Designing an antibody Fv against ribosomal protein uL18

The target is uL18, a protein of the large ribosomal subunit of Bacteroides fragilis. The site spans a helix, the neighbouring strand and adjoining loops.

Target sequence: MTTKIERRIKIKYRVRNKVSGTAARPRMSVFRSNKQIYVQIIDDLSGKTLAAASSLGMTEKLPKKEVAAKVGEIIAKKAQEAGITTVVFDRNGYLYHGRVKEVADAARNGGLKF

Starting Fv: VH: QVQLQESGPGLVKPSETLSLTCTVSGFSVDDGYWHWVRQAPGKGLEWLGVIYVNLRTKYNTPFTSRLTISVDTSKNQFSLKLSSVTAADTAVYYCARSDVMGIEHWGQGTLVTVSS VL: EIVLTQSPDFQSVTPKEKVTITCRASQSVSFFLHWYQQKPDQSPKLLIKHASTLASGIPSRFSGSGSGTDFTLTINSLEAEDAATYYCQQDKSTTYTFGQGTKLEIK

The two are predicted to dock like this:
Amino acid sequence: MTTKIERRIKIKYRVRNKVSGTAARPRMSVFRSNKQIYVQIIDDLSGKTLAAASSLGMTEKLPKKEVAAKVGEIIAKKAQEAGITTVVFDRNGYLYHGRVKEVADAARNGGLKF
Amino acid sequence: QVQLQESGPGLVKPSETLSLTCTVSGFSVDDGYWHWVRQAPGKGLEWLGVIYVNLRTKYNTPFTSRLTISVDTSKNQFSLKLSSVTAADTAVYYCARSDVMGIEHWGQGTLVTVSS
Amino acid sequence: EIVLTQSPDFQSVTPKEKVTITCRASQSVSFFLHWYQQKPDQSPKLLIKHASTLASGIPSRFSGSGSGTDFTLTINSLEAEDAATYYCQQDKSTTYTFGQGTKLEIK
Repeated sequence: MTTKIERRIKIKYRVRNKVSGTAARPRMSVFRSNKQIYVQIIDDLSGKTLAAASSLGMTEKLPKKEVAAKVGEIIAKKAQEAGITTVVFDRNGYLYHGRVKEVADAARNGGLKF
Repeated sequence: QVQLQESGPGLVKPSETLSLTCTVSGFSVDDGYWHWVRQAPGKGLEWLGVIYVNLRTKYNTPFTSRLTISVDTSKNQFSLKLSSVTAADTAVYYCARSDVMGIEHWGQGTLVTVSS
Repeated sequence: EIVLTQSPDFQSVTPKEKVTITCRASQSVSFFLHWYQQKPDQSPKLLIKHASTLASGIPSRFSGSGSGTDFTLTINSLEAEDAATYYCQQDKSTTYTFGQGTKLEIK
């Protein structure tokens, strides 16, 4: 019990230490649930969210991967409007696969570098 | 509840500067993207420009030399200055807010007449 | 500059009928197109965001479709209160543009 919990805490701590955003290179964080996907671009030094996008309110019946791609395109556009070109991608412990990968691919195609 | 209210002179002389203020309640002016849009009498909507959270601005091309949008955080307001006005600048001016998609919140608009 | 051209400019319609309004972009805007309703002497009101997503509080008789350059706003069963001018607007470009507007009147 204790060893497994300690390993999880160390993994989370190590990931957090590697992924921290600044104004010049903010952190793009992805969160997903069964129904929704959310993306934020965060300046961790100031604590400000610089841009955000989500699937909330999208009523069109599309495959979840296509919805994720739309969210990725939206966040890339919002980032460009805010003058953000380079981010540090934080997959928030999710595997780089499925909807998380679709967000990332669409954001890169939209001009974000990471 | 978000409310936006335009204020400023309703009459401006040609060649002078049109100056308007939008007072924001229900949101911090640090939260969202803040727009000015105008509508000449009987005409369509014309986007003038936006100021972002990081205080960067983007202006519609015809206005880049005459338009300034700025924020006063202490008063929770943002402002429009349009220099060297002519009769063509007579319009209803709207302040508005967007955050993710589309322009969701609009002021009620204020008519500004440019008359010699 | 991305030019948005709406059709028709004006339409006189009977209550309960289905109404369609189109918006054509001069170049692709992907799904970054929004629809607004403006009643006389009122501010614009967001109806549809990102081509097809209904804004909060908007009746389900309104719907939107399209992507790229061709977009449609549909009112499935027109009500008298829907008499207004309708605008499309794109934010694909950092320079936002509106269509010229479509005025709907009740016969």

Every structure and binding outcome here is a computed prediction, and none has been measured. The prefixes H: and L: mark the antibody's heavy and light chains, each numbered sequentially, while unprefixed residues belong to the target. Each design is built on and compared with the incumbent, the best so far.

Problem: H:V100 and L:D91 hydrogen-bond through their backbones to K78 and K77 respectively, and L:D91 also rests against K77. What do H:V100A and L:D91W do?

Solution: Predicted affinity is far lower, and no reliable pose emerges. Either change could be responsible.

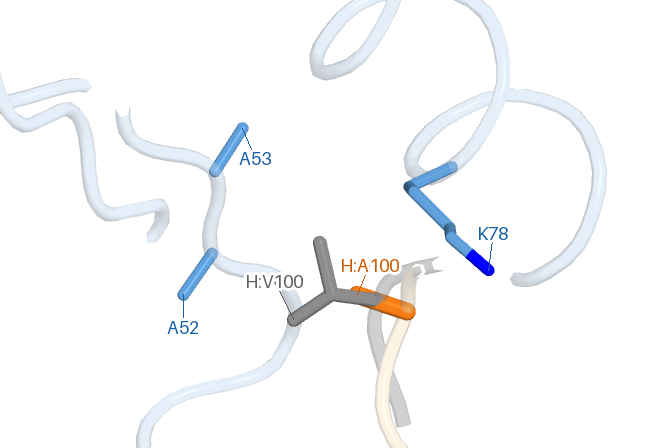
H:V100A overlaid on the earlier pose near A52, A53 and K78, with the old side chain gray, the new one orange and target residues blue. Dashes in these pictures mark polar contacts in a single prediction; the description keeps to bonds found in a majority of the models.

Problem: H:Y52 lies against E81. What follows when H:Y52F removes its hydroxyl?

Solution: Predicted affinity is about the same, so the incumbent stays. The ring touches E81 and A82, while L:T53 loses contact with M58. The hydroxyl seems dispensable here.

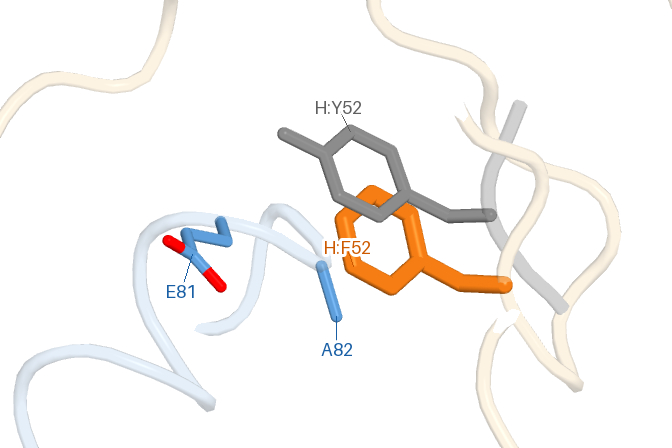
H:Y52F beside E81 and A82.

Problem: L:D91 contacts K77. How does L:D91W fare alone?

Solution: The predicted effect is strongly negative, with no dependable pose. A bulky, neutral indole probably suits this spot beside a lysine poorly.

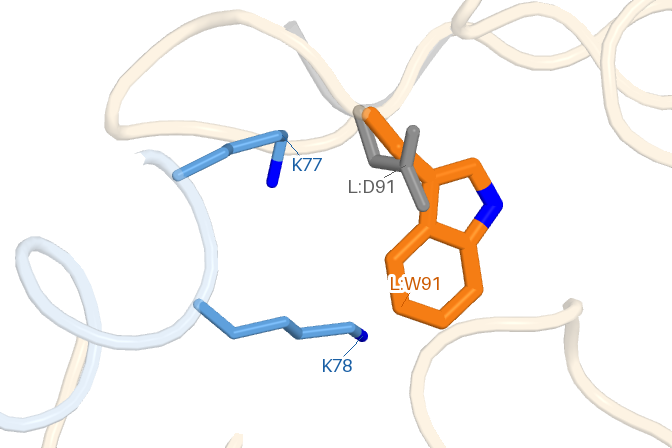
L:D91W overlaid on the earlier pose near K77 and K78.

Problem: H:M101 grazes L56 and K78, and L:D91 meets K77. What about H:M101G with L:D91Q?

Solution: The pair is expected to reduce affinity greatly, and the pose is uncertain. Losing either the charge or the methionine side chain could matter.

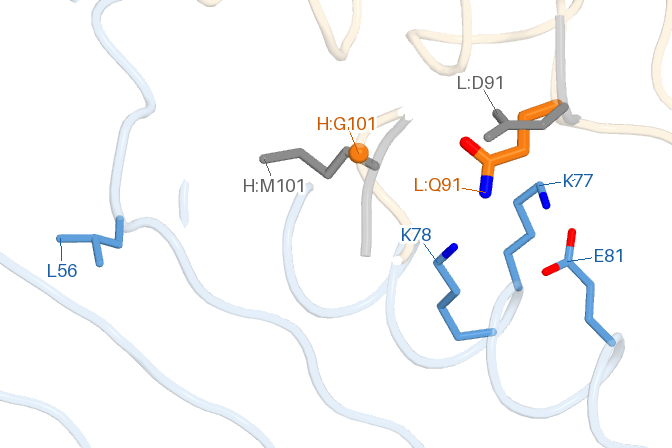
L:D91Q and H:M101G on the earlier pose, with L56, K77, K78 and E81.

Problem: H:R56 touches G83 and H:V100 bonds to K78, while H:S28 and H:G32 lack steady contacts. What comes of H:S28P, H:G32A, H:R56Y and H:V100E?

Solution: Predicted affinity is much lower. With no trustworthy pose, the loss cannot be traced to one change.

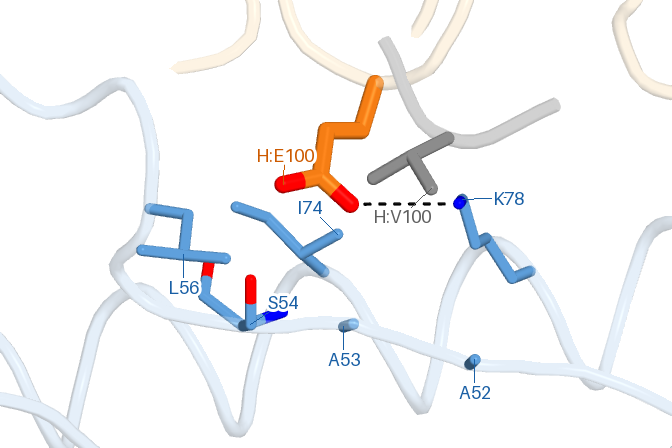
H:V100E among A52, A53, S54, L56, I74 and K78.

Problem: H:N54 hydrogen-bonds to the A82 backbone, H:R56 touches G83, L:F32 covers E73, I74 and K77, and L:D91 meets K77. How do H:N54R, H:R56N, L:F32L and L:D91T fare?

Solution: Their predicted effect is strongly negative, and placement is unreliable. Disturbing both chains' contacts at once may be too much.

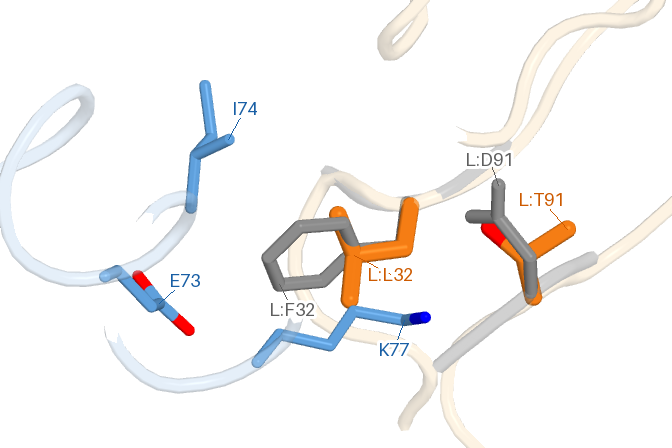
L:F32L and L:D91T on the earlier pose, with E73, I74 and K77.

Problem: H:R56 sits against G83, and L:T53 against G57 and M58. What do H:R56E and L:T53L bring?

Solution: Predicted affinity falls steeply, without a settled pose. Charge reversal or the larger, nonpolar leucine might be the cause.

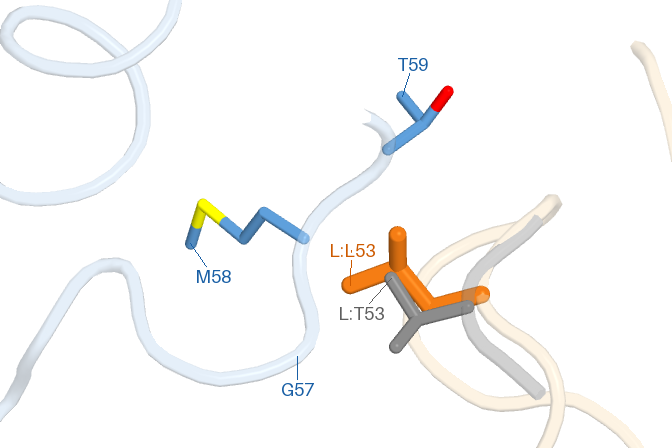
L:T53L beside G57, M58 and T59.

Problem: E81 touches H:Y52, hydrogen-bonds to L:Y96 and brushes L:T94, while H:R56 meets G83. What happens with H:Y52R, H:R56N, L:T94R and L:Y96D?

Solution: This design is expected to reduce affinity sharply and has no convincing pose. Removing the rings around E81 and putting an acid nearby plausibly contribute.

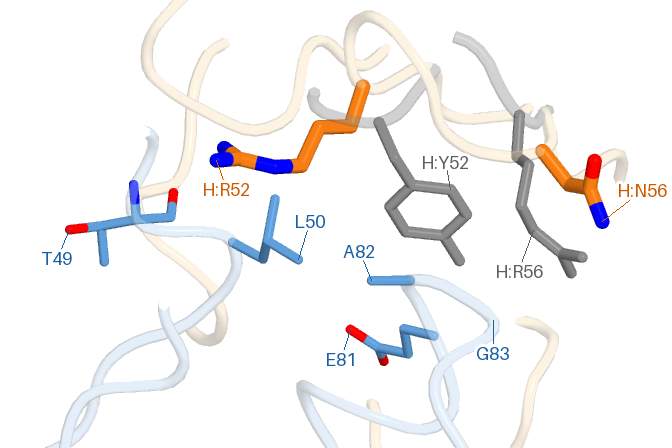
H:R56N and H:Y52R on the earlier pose, with T49, L50, E81, A82 and G83.

Problem: H:N54 bonds to the A82 backbone, and the H:V100 backbone to K78. What is the effect of H:N54I with H:V100Y?

Solution: The predicted effect is neutral, and the starting Fv remains the incumbent. H:I54 grazes L50, H:Y100 leans on K78 and L:T94 settles against Q80 and E81, while L:T53 leaves M58. New packing may offset the lost hydrogen bonds.

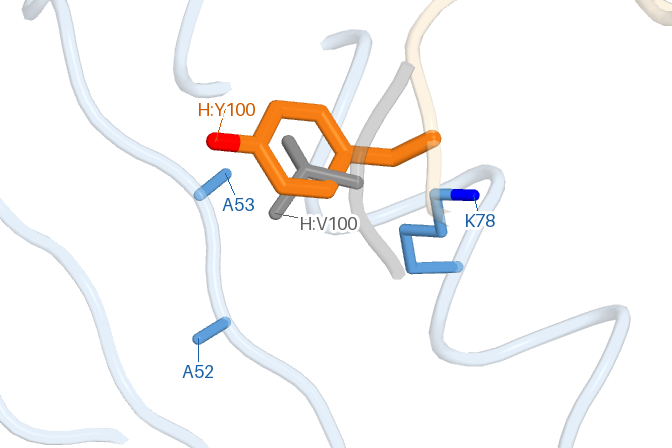
H:V100Y near A52, A53 and K78.

Problem: In CDR-H3, H:S98 has no steady contact and H:D99 only brushes K78. What do H:S98E and H:D99G do?

Solution: Predicted affinity is far higher, making this the incumbent. H:E98 forms a salt bridge with K78, despite the like charge of E81 nearby, and H:G99 still grazes K78. Elsewhere, L:D91 gains a salt bridge with K77, H:R56 bonds to the A82 backbone and H:M101 meets L56. The pair probably moves the acid within reach of the lysine, with glycine letting the loop adjust.

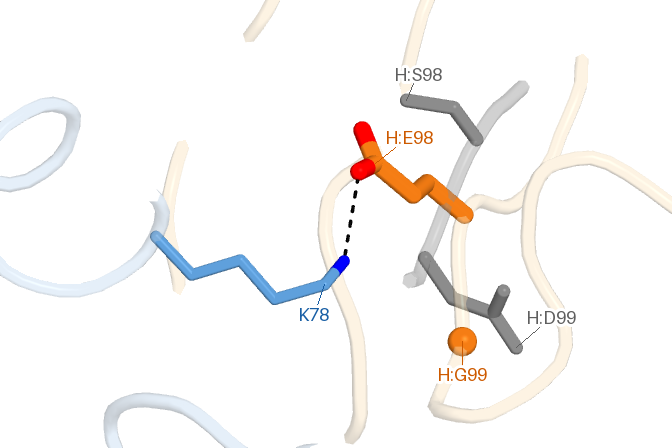
H:S98E and H:D99G beside K78.

Problem: H:N54 bonds to A82, H:G99 brushes K78, L:D91 pairs with K77 and L:T94 touches E81. What follows from H:N54D, H:G99D, L:D91N and L:T94I?

Solution: The predicted effect is heavily negative, with no reliable pose. Asparagine cannot keep the K77 salt bridge, which is one of several possible causes.

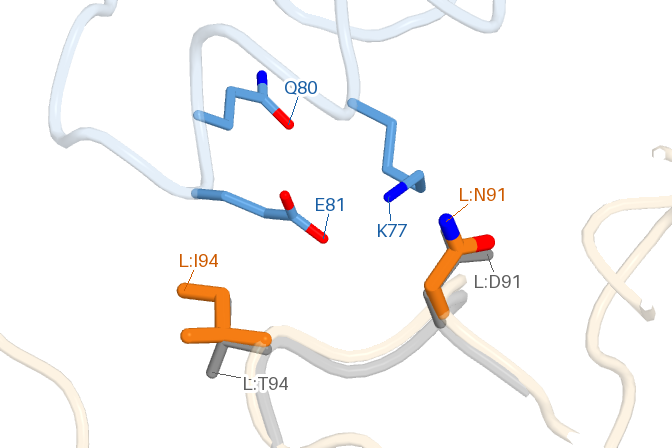
L:D91N and L:T94I on the earlier pose, with K77, Q80 and E81.

Problem: H:V100 now lies along strand residues A52, A53 and S54. How does H:V100E fare alone?

Solution: It is expected to enhance affinity and is carried forward. Glutamate keeps the alanine contacts and hydrogen-bonds to the backbone and side chain of S54, which likely explains the gain. H:M101 shifts from L56 to M58, L:S52 bonds to E60 and L:T53 leaves G57. The same change appeared earlier in a losing group, so companions or background evidently matter.

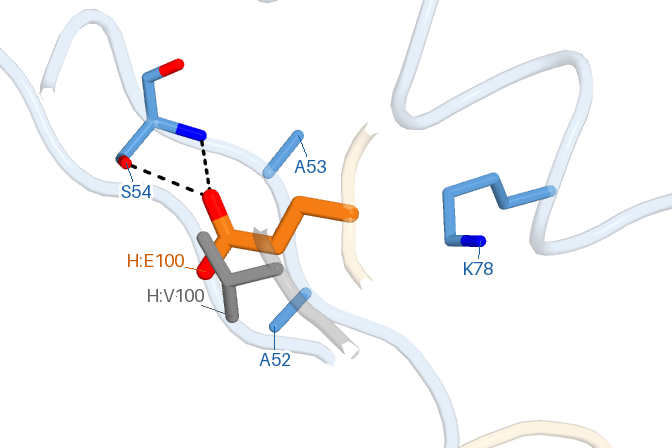
H:V100E with A52, A53, S54 and K78.

Problem: L:T94 in CDR-L3 rests on E81. What does L:T94L do?

Solution: Predicted affinity is much lower. Leucine still touches E81, and L:D91 now lies close to that acid. Repulsion may contribute, but the contacts hardly explain so large a loss.

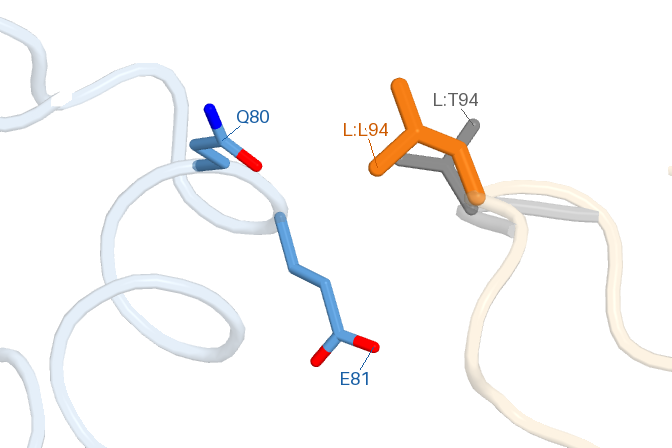
L:T94L near Q80 and E81.

Problem: H:D31 has no steady contact, H:Y52 bonds to the E81 backbone, H:E100 bonds to S54 and L:D91 pairs with K77. What about H:D31K, H:Y52F, H:E100D and L:D91S?

Solution: Together they are expected to reduce affinity greatly. H:F52 keeps its packing without the hydrogen bond, H:D100 trades the strand for a backbone bond to K78, and L:S91 holds K77 only through its backbone. The salt bridges from H:D30 to K48 and H:E98 to K78 also vanish. Lost charge pairing is a likely cause, and aspartate may be too short to reach S54.

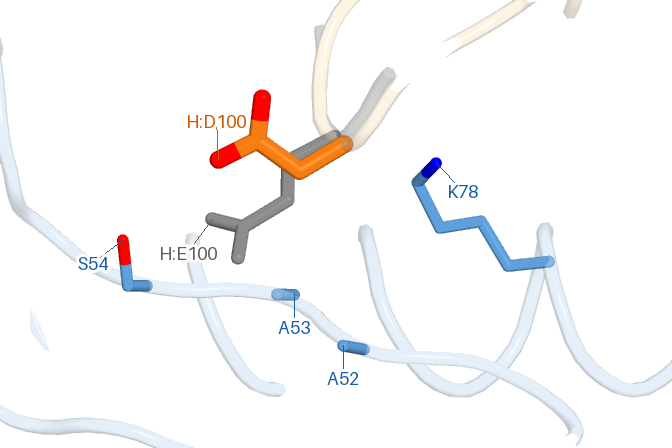
H:E100D with A52, A53, S54 and K78.

Problem: L:S52 touches and hydrogen-bonds to E60. What results from L:S52T?

Solution: Predicted affinity is essentially unchanged, so serine stays. Threonine makes the same contacts, presumably because it retains a hydroxyl.

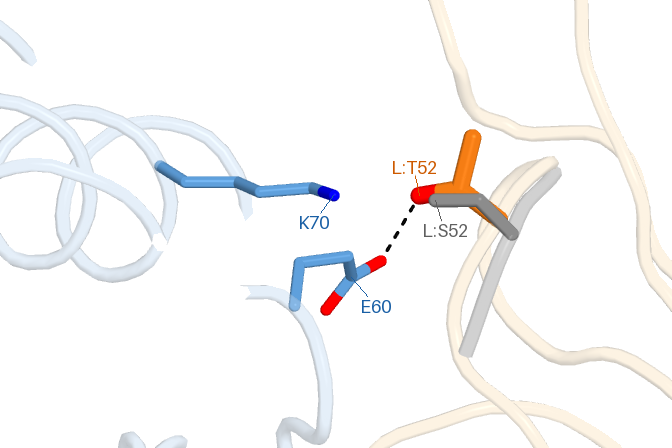
L:S52T near E60 and K70.

Problem: H:N54 bonds to the A82 backbone, and L:F31 lies across K70, E73 and I74. How do H:N54G and L:F31Y fare?

Solution: The predicted effect is strongly negative, and the pose is unresolved. An earlier design tolerated losing the asparagine, so glycine's flexibility or the added ring hydroxyl may be at fault, though neither is isolated.

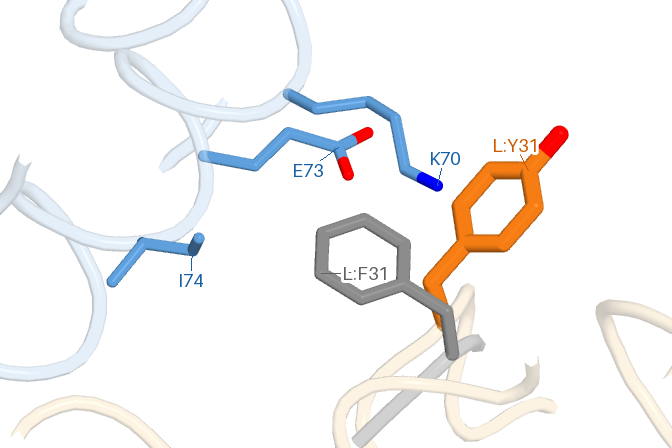
L:F31Y against K70, E73 and I74.

Problem: H:E98 pairs with K78, and L:F32 covers E73, I74 and K77. What happens with H:E98D and L:F32L?

Solution: Predicted affinity drops far below the incumbent's. H:D98 keeps the salt bridge, but L:L32 scarcely reaches the helix and H:E100 loses its bond to the S54 backbone. The missing ring is a plausible cause, although the shorter acid may also shift CDR-H3.

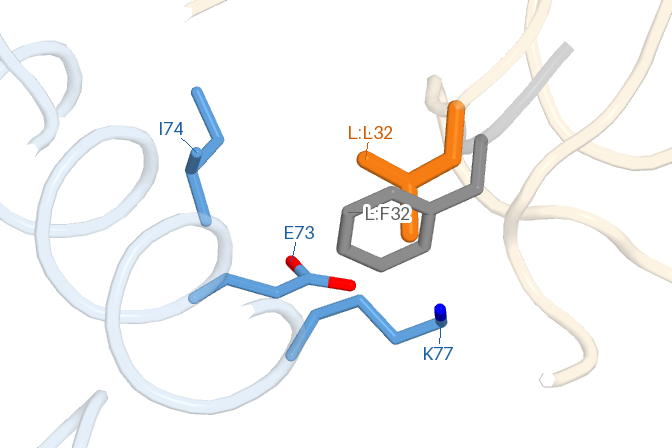
L:F32L beside E73, I74 and K77.

Problem: L:T53 touches M58 and bonds to E60, L:T94 rests on E81, and H:I103 and L:T95 lack steady contacts. What do H:I103F, L:T53S, L:T94L and L:T95P do?

Solution: Predicted affinity is higher, and this design becomes the incumbent. L:S53 hydrogen-bonds to E60 and the T59 backbone, L:L94 touches E81, and H:F103 and L:P95 make no steady contact. L:K49 now meets G57 and L:Y96 bonds to K77, while H:D30 loses packing against K48 but keeps its salt bridge. Serine may fit the target loop more closely. Since L:T94L alone fared badly, its companions apparently compensate, perhaps through proline reshaping CDR-L3.

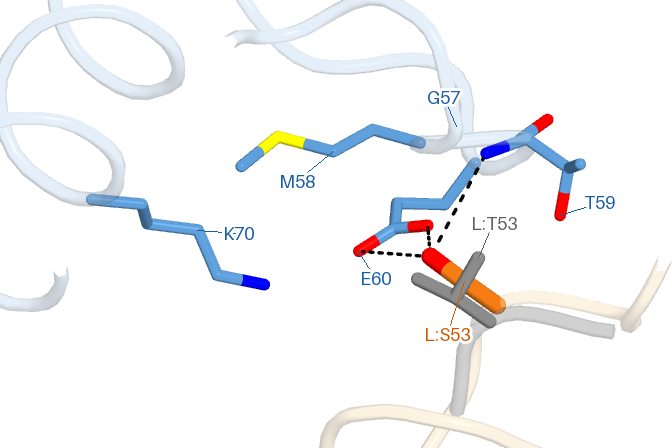
L:T53S with G57, M58, T59, E60 and K70.

That design is the best overall, with predicted affinity far above the start. It carries H:S98E, H:D99G, H:V100E, H:I103F, L:T53S, L:T94L and L:T95P.

Final Fv: VH: QVQLQESGPGLVKPSETLSLTCTVSGFSVDDGYWHWVRQAPGKGLEWLGVIYVNLRTKYNTPFTSRLTISVDTSKNQFSLKLSSVTAADTAVYYCAREGEMGFEHWGQGTLVTVSS VL: EIVLTQSPDFQSVTPKEKVTITCRASQSVSFFLHWYQQKPDQSPKLLIKHASSLASGIPSRFSGSGSGTDFTLTINSLEAEDAATYYCQQDKSLPYTFGQGTKLEIK

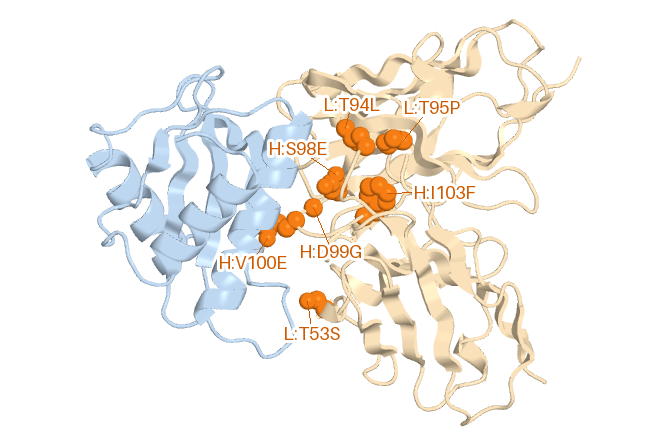
The final complex, with the target pale blue, the binder pale orange and side chains that differ from the start as orange spheres.

The predictions favor acids facing the target's lysines: H:E98 at K78, introduced together with H:G99, along with L:D91 at K77 and H:D30 at K48. They also favor the long, polar H:E100 reaching S54, and small hydroxyl side chains at L:S52 and L:S53 beside the T59 and E60 loop.

Aromatic rings carry much of the remaining interface, with L:F31 and L:F32 over the helix around I74, H:Y33 at K78, and H:Y52 and L:Y96 around E81. The predictions disfavor tryptophan in place of L:D91, and L:T94L on its own. Other replacements of L:D91, and all those of L:F31, L:F32, L:Y96 and H:R56, also accompany large predicted losses, but only in groups, so those warnings are less certain.